Mutating a helical minibinder against DHX8

The target was a protein from the Colletotrichum graminicola species complex annotated as the ATP-dependent RNA helicase DHX8, possibly just one domain of it.

Target sequence: MSTSASGQNDNEGHRPPTPFRQIRARFDEESITVYQAYNSAIAAAAVEAQRLDASPGFKVTRMTWIKPSWAWMMYRAGYSFKDPGRERILALKMRHGDFVDLLRKGVVARRGNESRDGRGVRIQWDPERDVRLGRLQRRSIQIGTPPRYLELKRVLEERPGVGDGELIDLGLLPAEKEFEVPKDVEELLEMNLSERPYD

The binder was a 79-residue miniprotein, starting from this sequence: MVNVDKLTAEERAELLTDAKAGLAAVEAMLDSGKPLSYSEKRAMMKIFMTMQQLVDHGDASPEDQQIKRRLVGRFLAKL

The predicted pose of the binder on its target:
């Protein structure tokens, strides 16, 4: 594999510039770590307003951007000092196959080649950053995914008969199972007062 | 904040002068050894990011970039 010149991407005096696209990430044999910025106070207020559904001016159609590069994510967030106490960063682990499957759905963003409906996985290549905020010559991947709720809504609208099992397989509905508690807890919480529902 | 790409060359030169003064102030605060408030950390980060935008646009000298990098390193070591 070819590496950038001398491996000194933070050595600005050498500037061996190749706008090389590379996915750099923390990973092990089972999973890759990606990062997602959680909503600011403004975004949290927009989510609350959507639950009330009182105003057509609130939009929850914005893409969710995930990034495997820690330094790029920290640059974007200003090491949590960009906005006062509002920016949160989630570290998410994905199985390798799931990450690759996500990438297979990706369309590389270009000027004039934009999805307006937010249904696709969008790939964007931006300058990578070092820990001191400097721009590196290589490009870092950003993966734009539609909000999960809008993907679920789209699937239900297109295939109204789709079963929950398929929705789980698509990652649109979490798989859940019964969490059993000790008998004394069942009695304390009065879980044993009713017949188990037929389902 | 301020989008450097939308500024005139004169405005960028003025911003560069302000950012360099900001870095000198950051250095003095770090040299003091006093703990930094959250508000001061935010102000420092704003100065660092402004200088980085000017570097990315090609307005800052290599020396300015090296000063910014050194001070970011000192800032991070204090977190």

The site on the target consisted mostly of two loop segments. One, following the helical Tyr75, ran from Gly78 to Arg86 and displayed the rings of Tyr79 and Phe81. The other, Arg129 to Arg135, set Leu133 among charged side chains. The binder lay across both with its second and third helices. All structures and binding effects described here came from prediction, not from laboratory measurement.

Design 1. Gln52His changed a residue in the binder's second helix that rested against target Leu133. Computed binding went down sharply from the starting design. No reliable bound arrangement emerged, so there were no new contacts to inspect. A rigid imidazole may have fitted poorly in a space that suited the flexible glutamine.

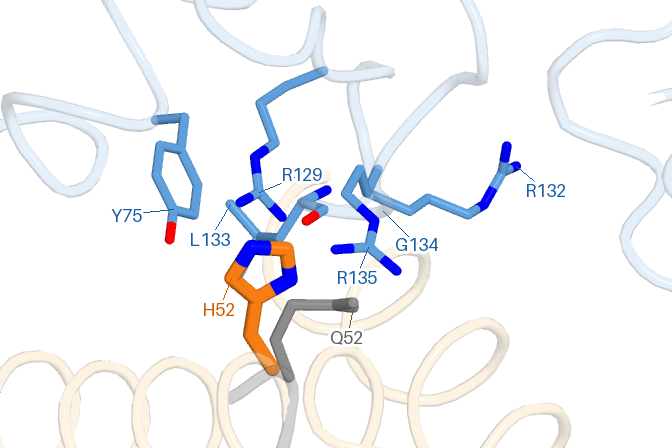
Gln52His overlaid on the earlier pose near target Leu133 and Arg132, with the old side chain gray, the new one orange and target residues blue. The close-ups each come from a single predicted structure, whose polar contacts are dashed; the text goes by what most predictions agree on, which may be fewer bonds.

Design 2. Phe75Val replaced a ring on the binder's third helix that packed against target Phe81. By the score, the variant was far inferior to the starting design, and it could not be placed confidently on the target. Valine is much shorter and less comfortable in a helix, and probably could not replace the ring-to-ring packing.

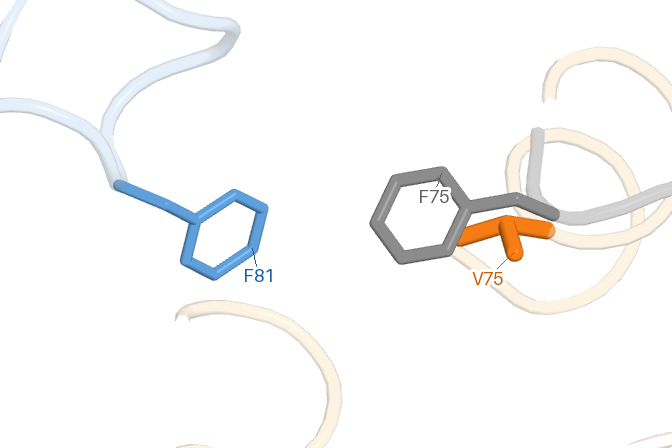
Phe75Val beside target Phe81.

Design 3. Binder Lys68, also in the third helix, made a hydrogen bond to the backbone of target Arg132 and was mutated in Lys68Pro. Computed binding went down, and the starting design remained the best so far. The position of the binder became uncertain. Proline cannot make that bond, but it also lacks the amide hydrogen a helix uses, so the damage may have been to the helix itself.

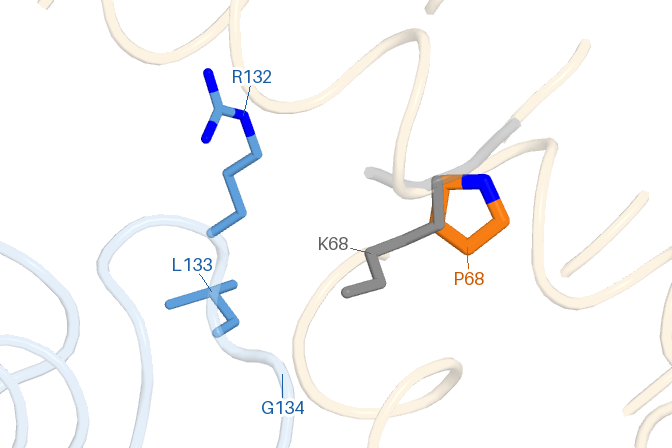
Lys68Pro near target Arg132, Leu133 and Gly134.

Design 4. Phe48Met altered a second-helix residue that only grazed target Leu133. The score was essentially level with the starting design's, and the mutation was not kept. Methionine grazed Leu133 too, while elsewhere binder Met1 and Met49 picked up contacts with target Lys82, and Met49 with target Gly78. Another large, helix-friendly hydrophobic residue apparently served as well at this marginal position.

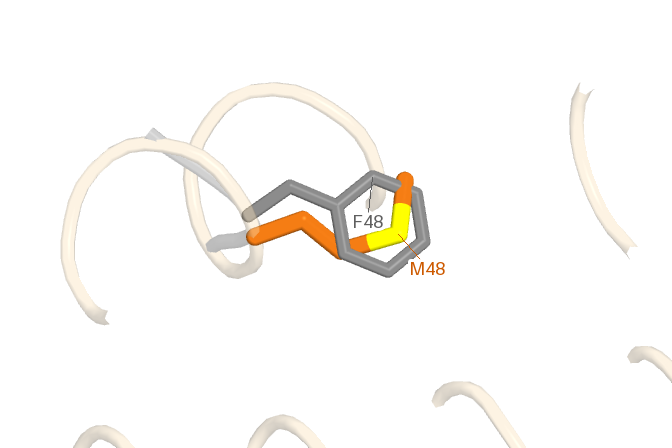
Phe48Met, with the old binder overlaid on the new pose and no target residue near enough to draw.

Design 5. In Glu27Gln + Met49Leu + Val55Ile, only binder Met49 had a steady partner, target Tyr75; Glu27 in the first helix and Val55 in the second had none. This combination was superior by the score and became the best design so far, with all three mutations carried forward. Leu49 packed on target Lys82 as well as Tyr75, while Gln27 and Ile55 still made no steady contact. Binder Val72 gained target Leu133, and binder Asp56 lost its salt bridge to target Arg135. Leucine may have suited the surface formed by the tyrosine ring and the lysine's aliphatic stem, but the gain could not be assigned to one mutation.

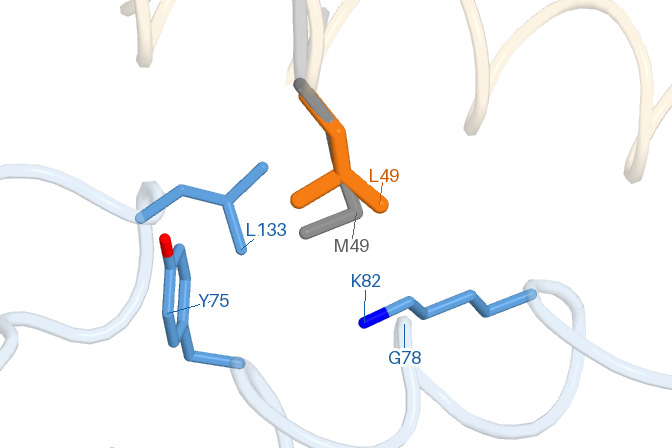
Met49Leu among target Tyr75, Gly78, Lys82 and Leu133.

Design 6. Arg42Lys + Met45Leu + Lys68Arg changed three contacting residues. Binder Arg42 hydrogen-bonded to the backbone of target Phe81 and packed on Phe81 and Pro84, Met45 lay over target Gly78, Tyr79 and Phe81, and Lys68 bonded to the target Arg132 backbone. Computed binding went down steeply against design 5, leaving no trustworthy pose. Conservative as the mutations looked, lysine lacks arginine's flat, multi-donor guanidinium, and branched leucine may not lie along a loop as methionine does. Any of the three could have been responsible.

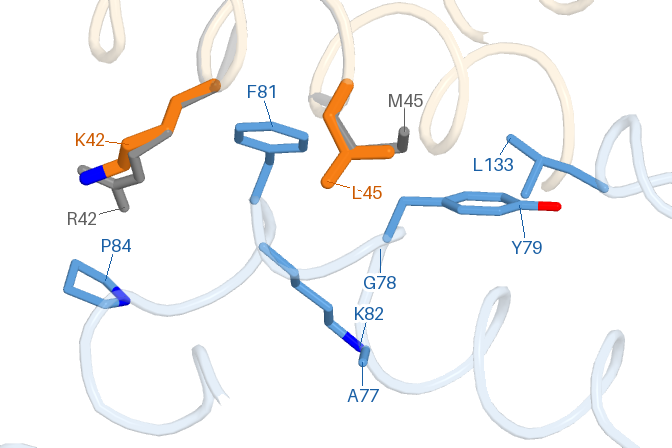
Met45Leu and Arg42Lys overlaid on the earlier pose, near target Gly78, Tyr79, Phe81 and Pro84.

Design 7. Arg42Leu + Asp56Ala + Leu76Ile involved both target loops. Besides Arg42's hold on the Phe81 loop, binder Asp56 formed a salt bridge with target Arg129 and contacted Arg135, and binder Leu76 packed on target Tyr79. The result was far inferior to design 5 by the score, with no dependable placement. Removing polar anchors from both loops was a plausible cause, though the altered branching at position 76 may have contributed.

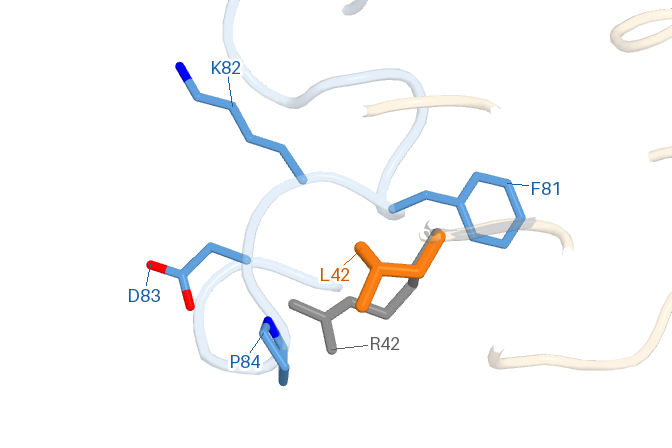
Arg42Leu overlaid on the earlier pose, beside target Phe81, Lys82, Asp83 and Pro84.

Design 8. Glu63Gln neutralized a third-helix residue with no steady target partner. Computed binding hardly moved, so design 5 was retained. The glutamine made no lasting contact either, suggesting that this charge mattered little to the interface.

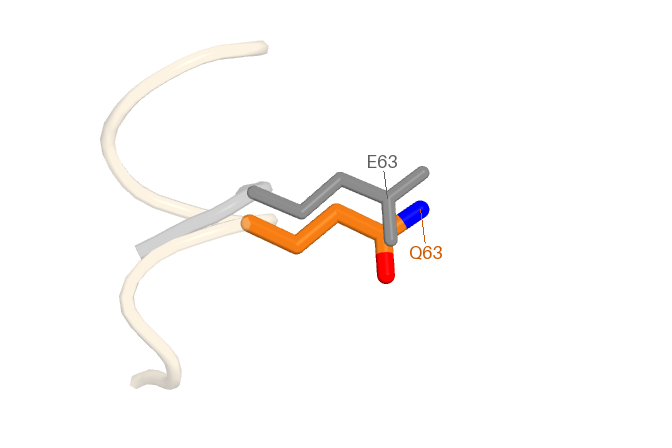
Glu63Gln, with no target residue close enough to be shown.

Design 9. Phe48Pro returned to the binder residue that brushed target Leu133. Relative to design 5, computed binding went down a long way, and the complex was no longer confidently modelled. Since methionine had been tolerated here, loss of the ring was an unlikely explanation. More probably, proline distorted the second helix between the contact residues Met45 and Leu49.

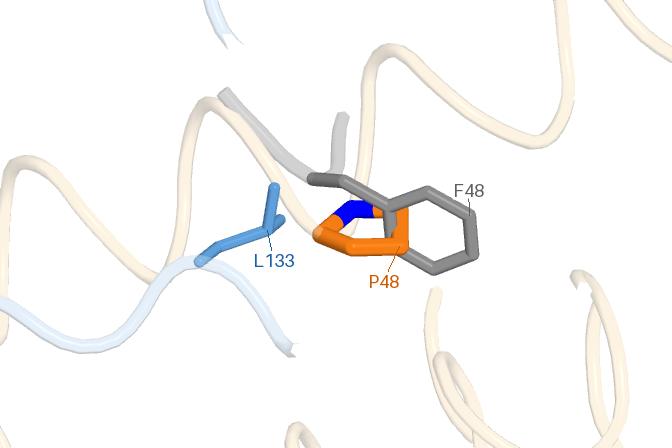
Phe48Pro beside target Leu133.

Design 10. Arg69Gln + Val72Gln + Phe75Ile ran along one face of the third helix. Binder Arg69 paired with target Asp130 and packed on Arg132 despite their like charges, Val72 touched target Arg132 and Leu133, and Phe75 met target Phe81. The score put this variant far below design 5, and no convincing pose was found. It had given up a salt bridge, made a hydrophobic contact polar and removed an aromatic ring. Given design 2, losing the ring might have been enough.

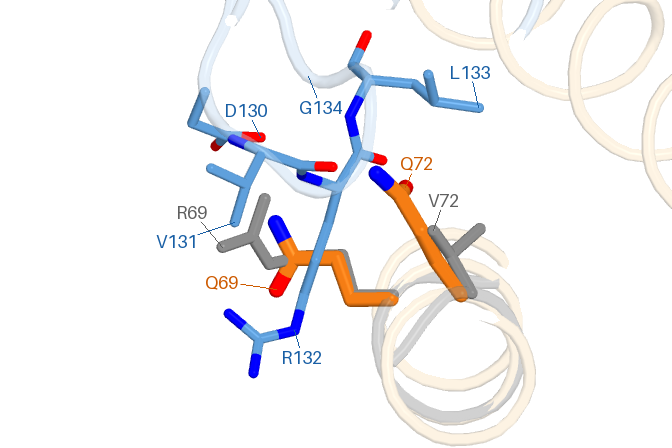
Arg69Gln and Val72Gln overlaid on the earlier pose, near target Asp130, Arg132 and Leu133.

Design 11. Arg42Gln + Leu76Ile + Leu79Glu altered binder residues around the target's aromatic loop: Arg42 contacted Phe81 and Pro84, Leu76 contacted Tyr79, and the terminal Leu79 contacted Phe81. Computed binding again went down heavily from design 5, and the binder had no assured position. A carboxylate would be a poor neighbor for the Phe81 ring, and glutamine has less reach than arginine, but these effects were not separable.

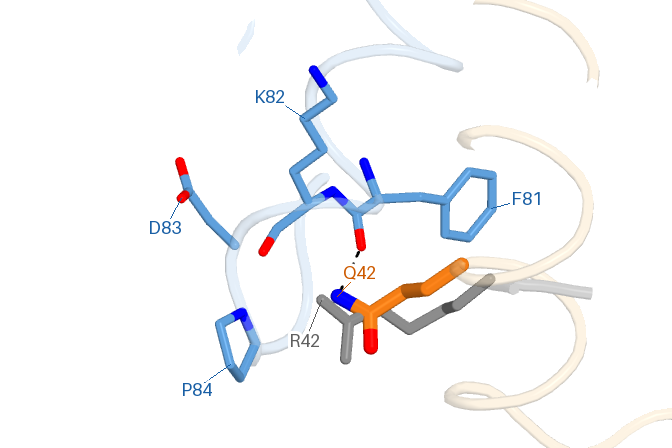
Arg42Gln near target Phe81, Lys82, Asp83 and Pro84.

Design 12. Ala77Gln lengthened a side chain near the end of the third helix that had no steady contact with the target. It proved far superior to design 5 by the score and was carried forward as the best design so far. Gln77 made no steady contact either, but binder Leu49 now reached target Leu133, and binder Arg69 gained a backbone hydrogen bond with target Arg132. The mutation may have subtly reseated the helices, although its own contacts did not explain so large a gain.

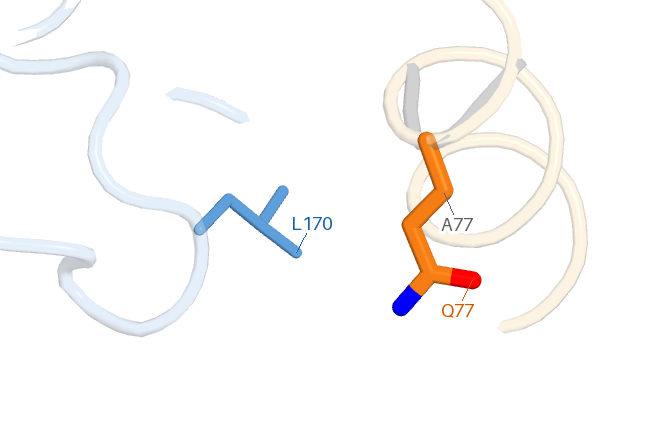
Ala77Gln near target Leu170, with the old binder overlaid on the new pose.

Design 13. Leu49Met + Ile55Val + Gln77Ala restored three starting residues. Binder Leu49 had been packing on target Tyr75, Lys82 and Leu133, whereas Ile55 and Gln77 had no steady partners. Against design 12, the variant was far inferior by the score. Met49 kept Tyr75 and Leu133 but lost Lys82, and binder Arg69 lost its backbone bond to target Arg132. Undoing Ala77Gln could account for much of the decline, so the separate value of Leu49 and Ile55 stayed unresolved.

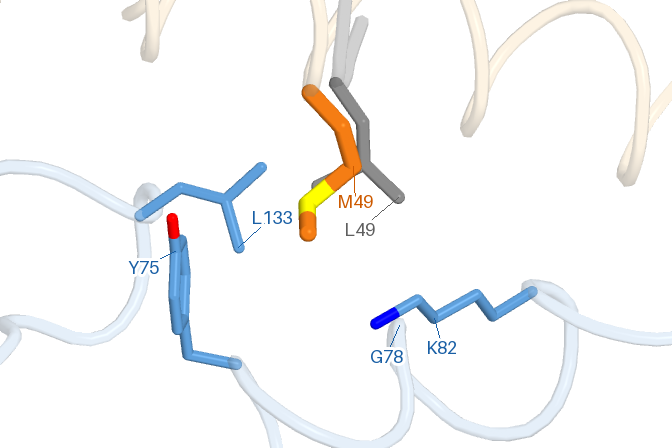
Leu49Met among target Tyr75, Gly78, Lys82 and Leu133.

Design 14. Gln52Leu put a hydrophobic side chain where the binder's glutamine met target Leu133. Computed binding went down markedly from design 12, and no credible pose remained. Matching leucine with leucine might seem natural, but Leu133 belongs to an arginine-rich loop. Taken with the histidine result, this suggested a need for a side chain both slender and polar.

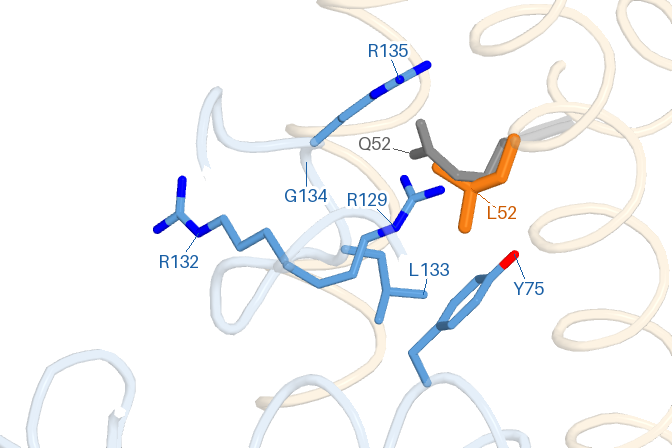
Gln52Leu near target Tyr75, Arg129, Leu133 and Arg135.

Design 15. In Tyr38Leu + Ser39Asn + Lys68Asn, binder Tyr38 had packed on target Phe81 and Arg86, Ser39 had no steady contact, and Lys68 had bonded to the target Arg132 backbone. The score was about equal to that of design 12, which stayed the best so far. Leu38 retained Phe81 alone, neither asparagine engaged the target, and binder Arg42 lost its hydrogen bonds to the backbone of target Phe81 and Lys82. Those bonds and Lys68's thus seemed dispensable, at least in this combination. That pointed toward helix disruption in design 3, and toward packing as an important part of Arg42's role.

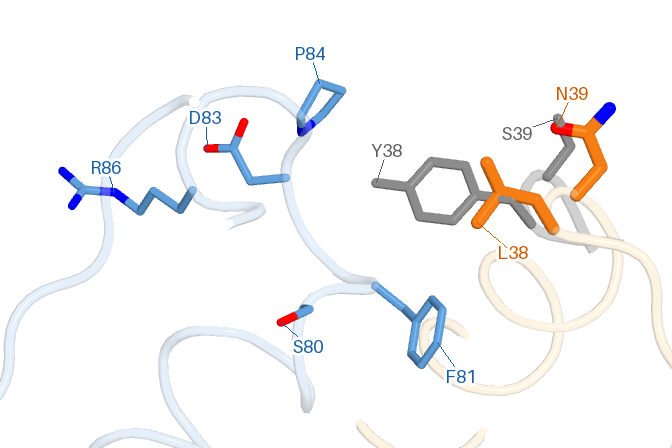
Tyr38Leu and Ser39Asn near target Phe81, Pro84 and Arg86.

Design 16. Phe48Leu + Gln52Met + Arg69Lys changed binder residues facing the charged loop. Phe48 skimmed target Leu133, Gln52 packed on it, and Arg69 engaged target Asp130 and Arg132. This variant was far inferior to design 12 by the score and yielded no reliable pose. Replacing Gln52 was a reasonable suspect, given the single mutations there, but lysine may also have failed to reproduce Arg69's interactions.

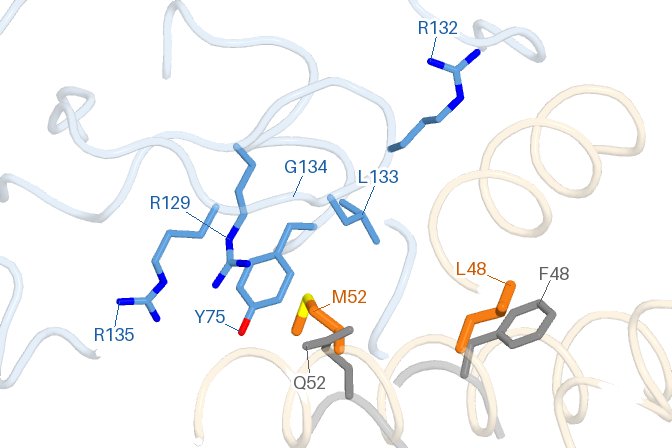
Gln52Met and Phe48Leu near target Tyr75, Arg132, Leu133 and Arg135.

The best design overall was design 12, carrying Glu27Gln + Met49Leu + Val55Ile + Ala77Gln. It was far superior to the start by the score and had a confidently predicted interface.

Final sequence: MVNVDKLTAEERAELLTDAKAGLAAVQAMLDSGKPLSYSEKRAMMKIFLTMQQLIDHGDASPEDQQIKRRLVGRFLQKL

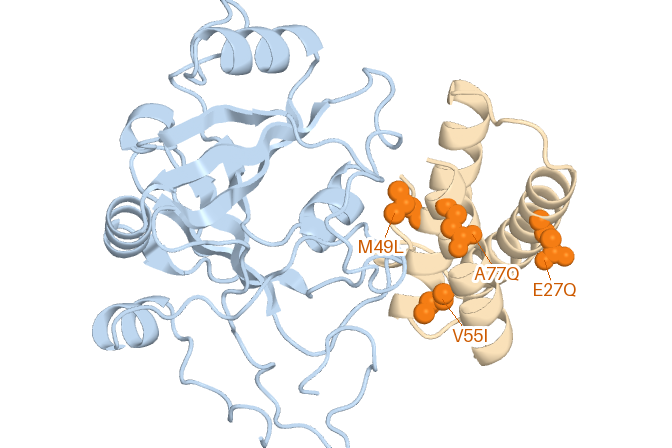
The final complex, with the target pale blue, the binder pale orange and side chains that differ from the start as orange spheres.

For this target, the predictions favored a hydrophobic cradle around target Tyr79 and Phe81, built from binder Met45, Phe75, Leu76 and Leu79 together with Tyr38 and the long side chains of Lys41 and Arg42. The case for an aromatic ring at 75 was the most direct, while leucine appeared acceptable at 38. Every variant lacking Arg42 fared badly, though each carried other mutations. In the middle of the site, the favored design used Leu49 against target Tyr75, Lys82 and Leu133.

At the charged loop, the predictions favored glutamine at binder position 52 and kept Val72 against target Arg132 and Leu133. They also retained complementary charges, with binder Asp56 facing target Arg129 and binder Arg69 facing target Asp130, though neither was tested alone. Glutamine was preferred to alanine at 77 despite making no steady contact, and positions 48, 63 and 68 allowed some latitude. The changes to avoid, on these predictions, were proline in the contacting helices, histidine or leucine at 52, and shrinking the ring at 75.